The starting design is a 118-residue nanobody modelled against oxidized purine nucleoside triphosphate hydrolase. Its CDR2 loop faces an acidic loop of the target, while CDR1, CDR3 and part of the framework gather around a helical methionine. Everything said here about structures and binding comes from computed predictions, not measurements.

Target sequence: MSAPVTLCFLLRDGSAGEEVLLGLKKTGFGAGKVVGIGGHVEPGESTVAAICREVAEETSLVVGAMDLIPAGTVAFEFPAKPEWDMFTTVYLCRDFDGEAVESDEITPQWHPVAKLPHAQMWADASHWLPAFLSGERGHWRVVLNDDNETVASSNHTPPRGAVPAENTGS

Starting nanobody: QVQLQESGGGLVQAGGSLRLSCTTSGFDSSNALLRWFRQAPGEEREFVGRIITKSGSTRYADSVKGRFTISRDNAKNTFYLQMNSLKTEDTAVYYCAAEDLHTGEQYWGQGTQVTVSS

Co-folded model of the target and the binder:
């Protein structure tokens, strides 16, 4: 039974290229990791309402529902600790208001998209986050090893009708 | 029931100014986002700008930045789009749209025509 979760990756143009807002998790599941902004969907709450609420609570930034770009989903499976299983809905957003402010839950920081802090993130993030940020869409299924940290397998299912991503030298 | 009504459209010469109004009723604007869009014939609807009612913060599309200004009245029932230094490419039907930031519900006006002649 997977807990419903949402994440929003806020994007801006920085002087050295595009940046994404991440945060150092201060409490709870994943404390000490750099994570996306978001959290659990509350009972009776839509994923859109949940992520707008979570962005405001965690960072003081304001995001409107119309400005969310649905990117896809990630299912996280922890066979050694199934109570950690999560089904995550992922949004991107480029139009938001305010300045990110530290909360009790998270310390927000802007990171270059070209240089994500993978060493400080969950190991699975390298399987799906760069893909979403580069324009990939769809669903990832990620199965963790018994250490609940390293990835045993990952699988991507593109949206129906999507053109597969191509490798390029560009 | 929520209603948005645009007004103030018309014909104006390039370089001129025009102010559009968006009158709201049945809508609690205390924690809301009001957007202006425009649509020229044969084109997709284009974002123009938005205001966040709680902070008063605004953001504009690059194509109108510096020329257009969004504001609201003291009674918070009417929002304005002040359009200065108008260009022929500003010709479009202009729409206001409101979003309740708590629920994400969205409401649209009917549109008002702006025509900029050379």
């Amino acid at each position: 039974m997977s807990a419903p979760v949402t994440l929003c990756f806020l994007l801006r143009d920085g002087s050295a290229g595009e940046e994404v807002l991440l945060g150092l998790k201060k409490t709870g599941f994943g404390a000490g990791k750099v994570v996306g902004i978001g959290g659990h969907v509350e009972p009776g709450e839509s994923t859109v309402a949940a992520i707008c609420r979570e962005v405001a609570e965690e960072t003081s930034l304001v995001v409107g529902a119309m400005d969310l770009i649905p990117a896809g989903t990630v299912a996280f499976e922890f066979p050694a600790k199934p109570e950690w299983d999560m089904f995550t809905t992922v949004y991107l957003c480029r139009d938001f208001d305010g300045e990110a402010v530290e909360s009790d839950e998270i310390t927000p920081q802007w990171h270059p998209v070209a240089k994500l802090p993978h060493a400080q993130m969950w190991a699975d993030a390298s399987h799906w986050l760069p893909a979403f940020l580069s324009g990939e869409r769809g669903h990832w299924r990620v199965v963790l090893n018994d250490d609940n940290e390293t990835v045993a397998s990952s699988n991507h299912t593109p949206p129906r009708g999507a053109v597969p991503a191509e490798n390029t030298g560009s | 029931q929520v209603q948005l009504q645009e007004s103030g459209g018309g014909l104006v010469q390039a370089g001129g100014s025009l102010r559009l109004s968006c009158t709201t009723s049945g809508f609690d604007s205390s924690n809301a986002l009001l957007r202006w869009f425009r649509q020229a014939p044969g084109e997709e609807r284009e974002f123009v700008g938005r205001i966040i009612t709680k902070s008063g913060s605004t953001r504009y599309a690059d194509s109108v930045k510096g020329r257009f200004t969004i504001s609201r009245d003291n009674a918070k029932n009417t929002f304005y789009l002040q359009m200065n230094s108008l260009k022929t490419e500003d010709t479009a039907v202009y729409y206001c749209a409101a979003e309740d930031l708590h629920t994400g519900e969205q409401y649209w006006g009917q549109g008002t025509q702006v025509t900029v002649s050379s």

Numbering runs sequentially along each chain rather than following an antibody scheme. Binder Arg35, Phe37, Gln106 and Trp108 surround target Met66, while binder Glu99 and Leu101 lie along the stretch just before it. Binder Arg50 and Arg59 pair with target Asp95, and binder Ile52, Ser55 and Ser57 meet target Asp97. All mutations are in the binder.

## Trial 1: position 50

What does p.Arg50Gly do, given that this CDR2 arginine forms a salt bridge with target Asp95?

Predicted affinity decreases sharply from the start, and the nanobody cannot be placed reliably. Glycine offers neither charge nor reach, so losing the bridge is the likely cause.

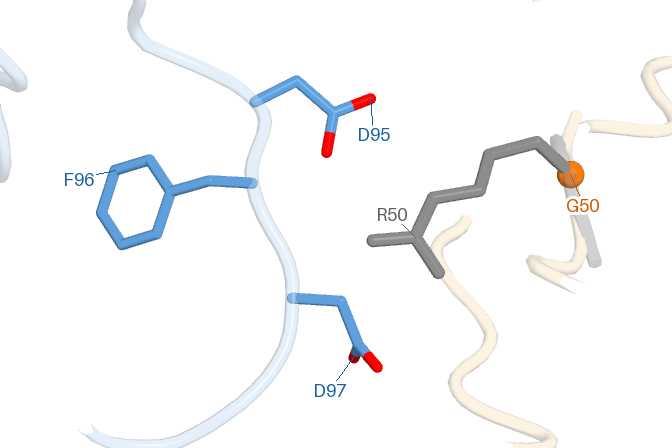
The p.Arg50Gly variant laid onto the earlier pose, with the old residue gray, the new one orange and target Asp95, Phe96 and Asp97 blue. Only one of the repeated predictions is pictured each time, with dashes for its possible hydrogen bonds; the text goes by what most predictions agree on, which may be fewer bonds.

## Trial 2: position 99

In CDR3, Glu99 rests against target Gly64 and Ala65 and hydrogen-bonds to the backbone of Ala65 and Met66. How does p.Glu99Phe fare?

The predicted effect is negative, and the binding arrangement becomes uncertain. Phenylalanine cannot make those hydrogen bonds, which probably outweighs any packing it offers.

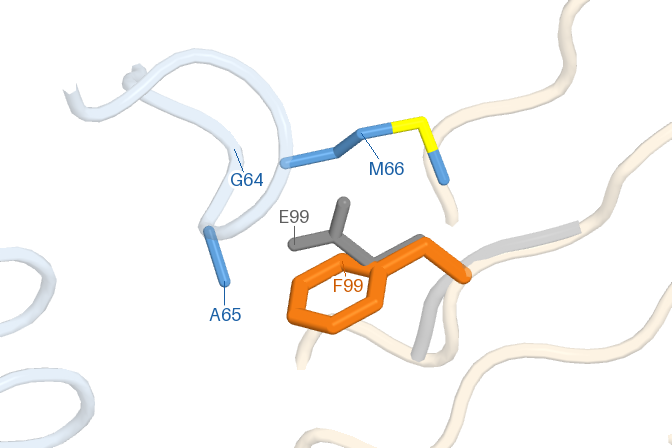
The p.Glu99Phe variant laid onto the earlier pose, beside target Gly64, Ala65 and Met66.

## Trial 3: position 52

Ile52 of CDR2 touches target Val62 and Asp97. What follows from p.Ile52Val?

Predicted affinity increases, making this the best design so far. Valine keeps only the Asp97 contact. The contacts alone do not explain the gain, though a smaller side chain may let the loop settle more comfortably.

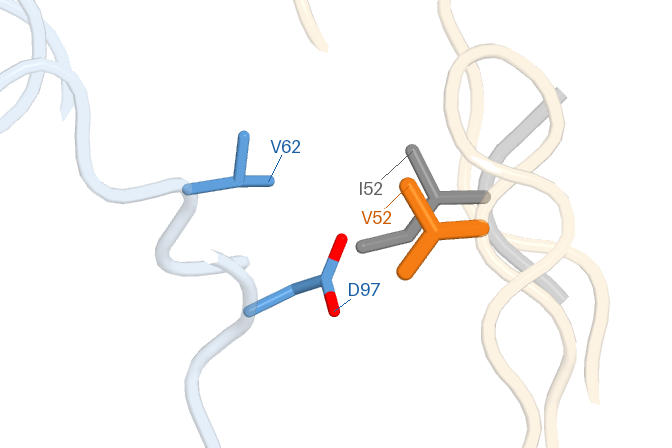
The p.Ile52Val site with target Val62 and Asp97.

## Trial 4: position 97

The binder's Ala97, in CDR3, only grazes target Met66. What happens with p.Ala97Trp?

The predicted effect is strongly negative, and no dependable pose emerges. Other binder residues already surround Met66, probably leaving too little room for an indole ring.

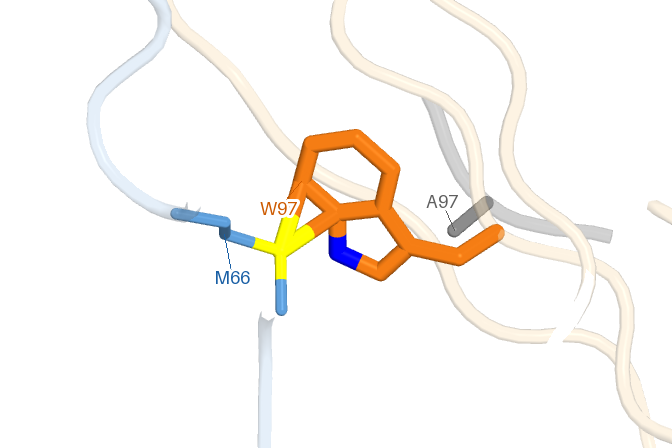
The p.Ala97Trp site with target Met66.

## Trial 5: position 52

Binder Val52 lies against target Asp97. How does placing a positive charge there with p.Val52Arg turn out?

Predicted affinity decreases steeply, with no convincing placement of the binder. Despite the nearby acid, arginine may be too long for a position where valine outperforms isoleucine.

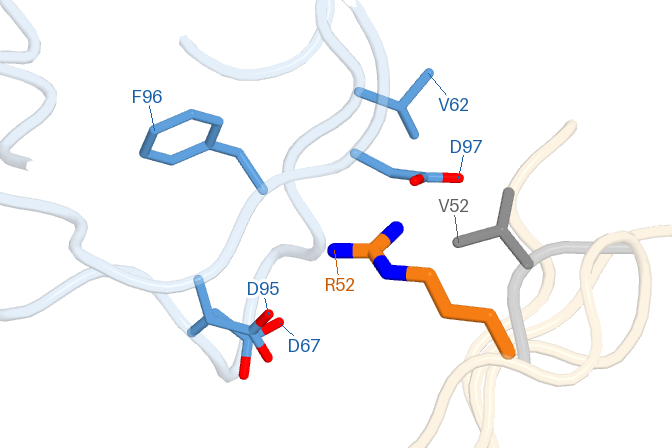
The p.Val52Arg site among target Val62, Asp67, Asp95, Phe96 and Asp97.

## Trial 6: position 52

What about p.Val52Lys, which replaces the same valine beside target Asp97 with a slimmer cation?

Again the predicted effect is strongly negative and the pose unresolved. Together, the two results suggest that compact fit matters more here than complementary charge.

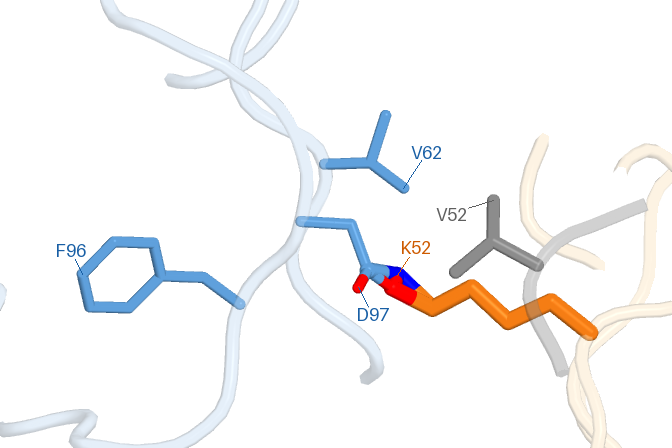
The p.Val52Lys site with target Val62, Phe96 and Asp97.

## Trial 7: positions 52, 57 and 106

In CDR2, Val52 touches target Asp97 and Ser57 hydrogen-bonds to it, while Gln106 of CDR3 contacts target Met66. What comes of p.Val52Ala + p.Ser57Gly + p.Gln106Asp?

There is a large decrease in predicted affinity, and the complex cannot be modelled with confidence. Reduced packing, a missing hydroxyl and an added acid could each contribute, but their effects cannot be separated.

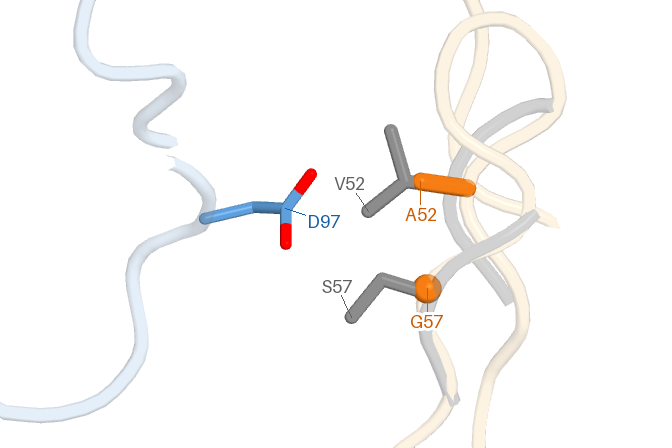
The p.Val52Ala + p.Ser57Gly portion of the variant, laid onto the earlier pose near target Asp97.

## Trial 8: position 55

Ser55 of CDR2 also hydrogen-bonds to target Asp97. What is the effect of p.Ser55Gly?

Predicted affinity decreases greatly. Glycine makes no lasting contact with the target, suggesting that the hydroxyl matters, although extra loop flexibility could also hurt.

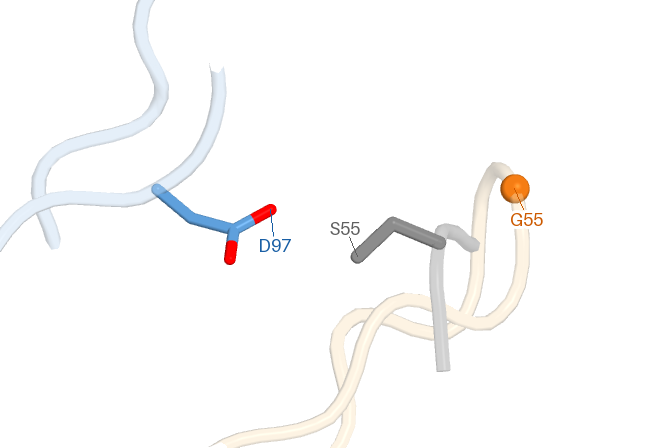
The p.Ser55Gly site with target Asp97.

## Trial 9: position 104

Gly104 in CDR3 just brushes target Ala65. How does p.Gly104Ala compare?

The predicted effect is positive, and Ala104 joins Val52 in the best design so far. The new methyl group rests on target Ala49, in a helix, and probably buries nonpolar surface that glycine leaves uncovered.

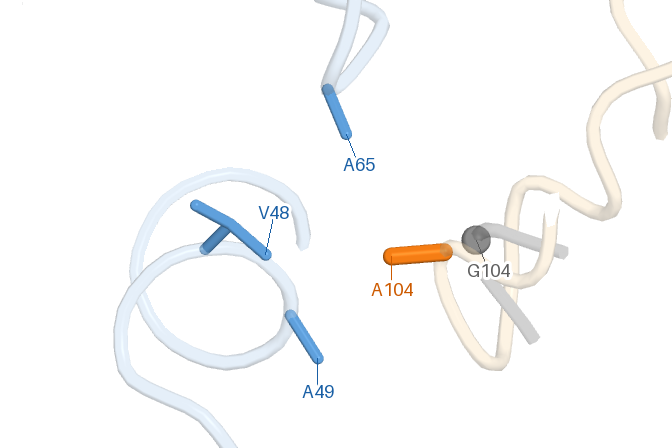
The p.Gly104Ala site with target Val48, Ala49 and Ala65.

## Trial 10: position 35

Arg35 of CDR1 lies against target Met66 and forms a salt bridge with Asp67. What does p.Arg35Ser bring?

Predicted affinity decreases markedly. Serine hardly reaches Met66, and CDR2 changes partners: binder Arg50 trades target Asp95 for Asp67 and Asp97, binder Arg59 gains a bridge to Asp97, and binder Ser55 and Ser57 lose their hydrogen bonds to it. Arg35 thus appears to hold the wider interface in register.

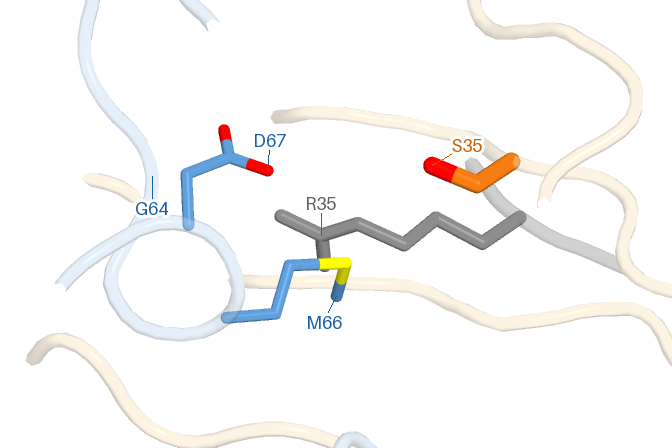
The p.Arg35Ser site with target Gly64, Met66 and Asp67.

## Trial 11: position 33

Leu33 in CDR1 makes only glancing contact with target Gly64 and Asp67. Where does p.Leu33Glu lead?

It has a large negative predicted effect, leaving no trustworthy pose. Repulsion from Asp67 is a plausible reason, since charge can matter even where direct contact is slight.

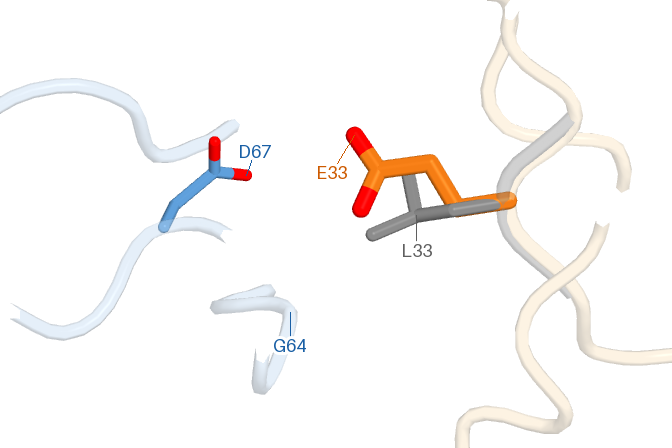
The p.Leu33Glu variant laid onto the earlier pose, near target Gly64 and Asp67.

## Trial 12: positions 57, 104 and 106

Binder Ser57 hydrogen-bonds to target Asp97, while binder Ala104 and Gln106 touch target Ala49 and Met66, respectively. What results from p.Ser57His + p.Ala104Ile + p.Gln106Val?

Predicted affinity increases, and all three mutations enter the best design so far. His57 keeps the hydrogen bond and also leans against Asp97. Ile104 spans target Val48, Ala49, Cys52 and Ala65, and Val106 stays on Met66. Binder Arg50 also gains a hydrogen bond to the backbone of target Phe96. Broader nonpolar packing may help, but no single mutation can be credited.

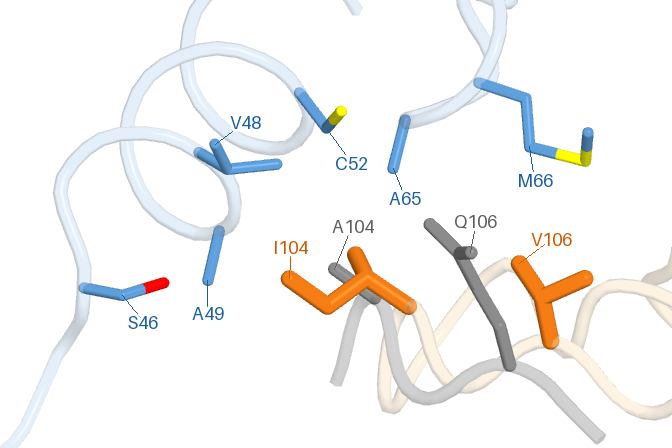
The p.Ala104Ile + p.Gln106Val portion of the variant, with target Val48, Ala49, Cys52, Ala65 and Met66.

## Trial 13: position 59

Arg59 of CDR2 presses against target Asp95 and forms a salt bridge with it. How does p.Arg59Tyr perform?

The predicted effect is strongly negative. Tyrosine still touches Asp95 but cannot pair with its charge, and a new bridge from binder Arg50 to target Asp97 apparently fails to compensate.

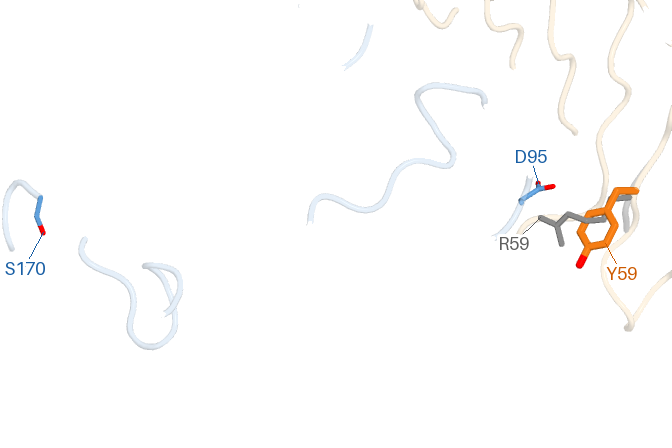
The p.Arg59Tyr site with target Asp95.

## Trial 14: position 50

Binder Arg50 now engages both target Asp95 and the Phe96 backbone. What happens with p.Arg50Tyr?

Predicted affinity decreases sharply, and the binder's placement is uncertain. With both glycine and tyrosine faring poorly, this position seems to need arginine's charge and reach more than bulk alone.

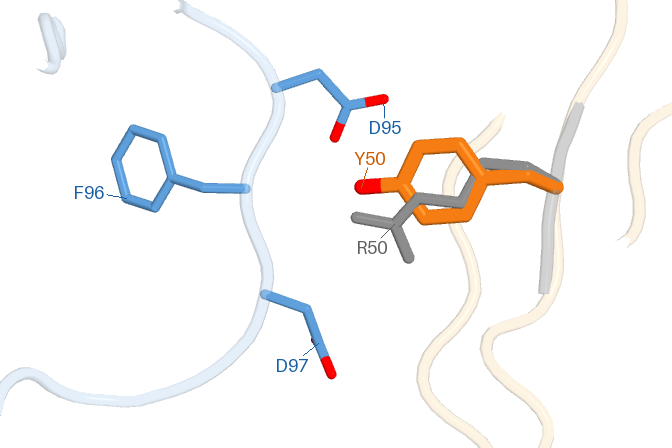
The p.Arg50Tyr variant laid onto the earlier pose, beside target Asp95, Phe96 and Asp97.

## Trial 15: position 55

What does p.Ser55Asp do to the design, in which binder Ser55 still hydrogen-bonds to target Asp97?

A large decrease in predicted affinity follows. Asp55 holds no stable target contact, binder Arg50 shifts its salt bridging from target Asp95 to Asp67 and Asp97, and binder Glu99 loses its hydrogen bond to target Met66. Like glycine, aspartate lacks the donor hydroxyl, and it probably repels Asp97 as well.

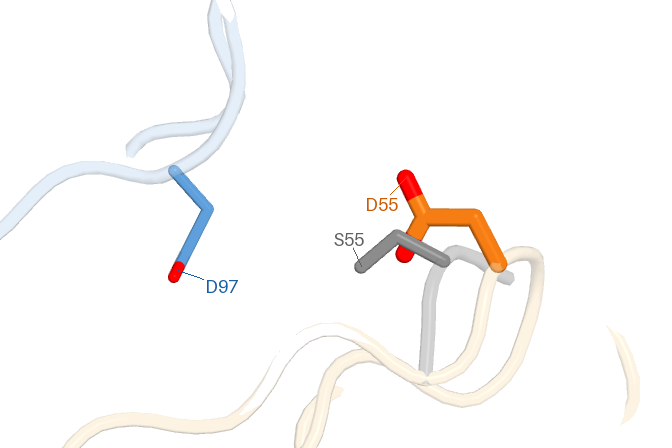
The p.Ser55Asp site with target Asp97.

## The resulting design

The best design overall comes from trial 12 and carries p.Ile52Val + p.Ser57His + p.Gly104Ile + p.Gln106Val relative to the start. Its predicted affinity is far higher, and its interface is modelled with confidence.

Final nanobody: QVQLQESGGGLVQAGGSLRLSCTTSGFDSSNALLRWFRQAPGEEREFVGRIVTKSGHTRYADSVKGRFTISRDNAKNTFYLQMNSLKTEDTAVYYCAAEDLHTIEVYWGQGTQVTVSS

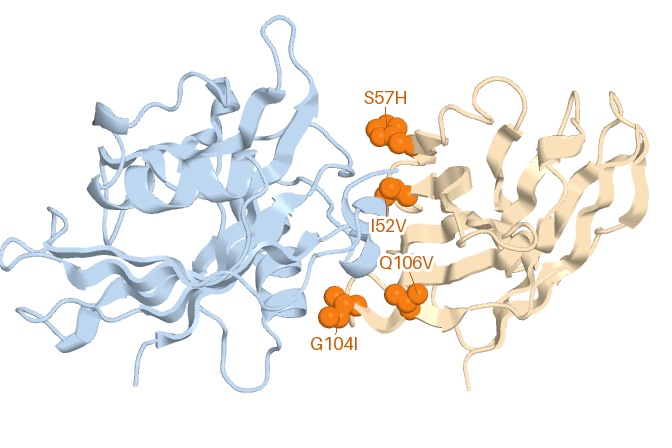
The final complex, with the target pale blue, the binder pale orange and side chains that differ from the start as orange spheres.

Against this target, the predictions favor arginines at binder positions 35, 50 and 59 to pair with target Asp67 and Asp95. Around target Asp97, they favor a compact valine at 52, serine at 55 and a hydrogen-bonding residue such as histidine at 57. Binder Glu99 suits the target backbone at Ala65 and Met66, while binder Phe37, Val106 and Trp108 give the methionine nonpolar surroundings. Position 104 benefits from an aliphatic side chain facing the patch around target Ala49.

The predictions disfavor removing those arginines or the hydrogen-bonding groups at 55 and 99, placing long cations at 52 or tryptophan at 97, and adding acids at 33 or 55, close to the target's own aspartates.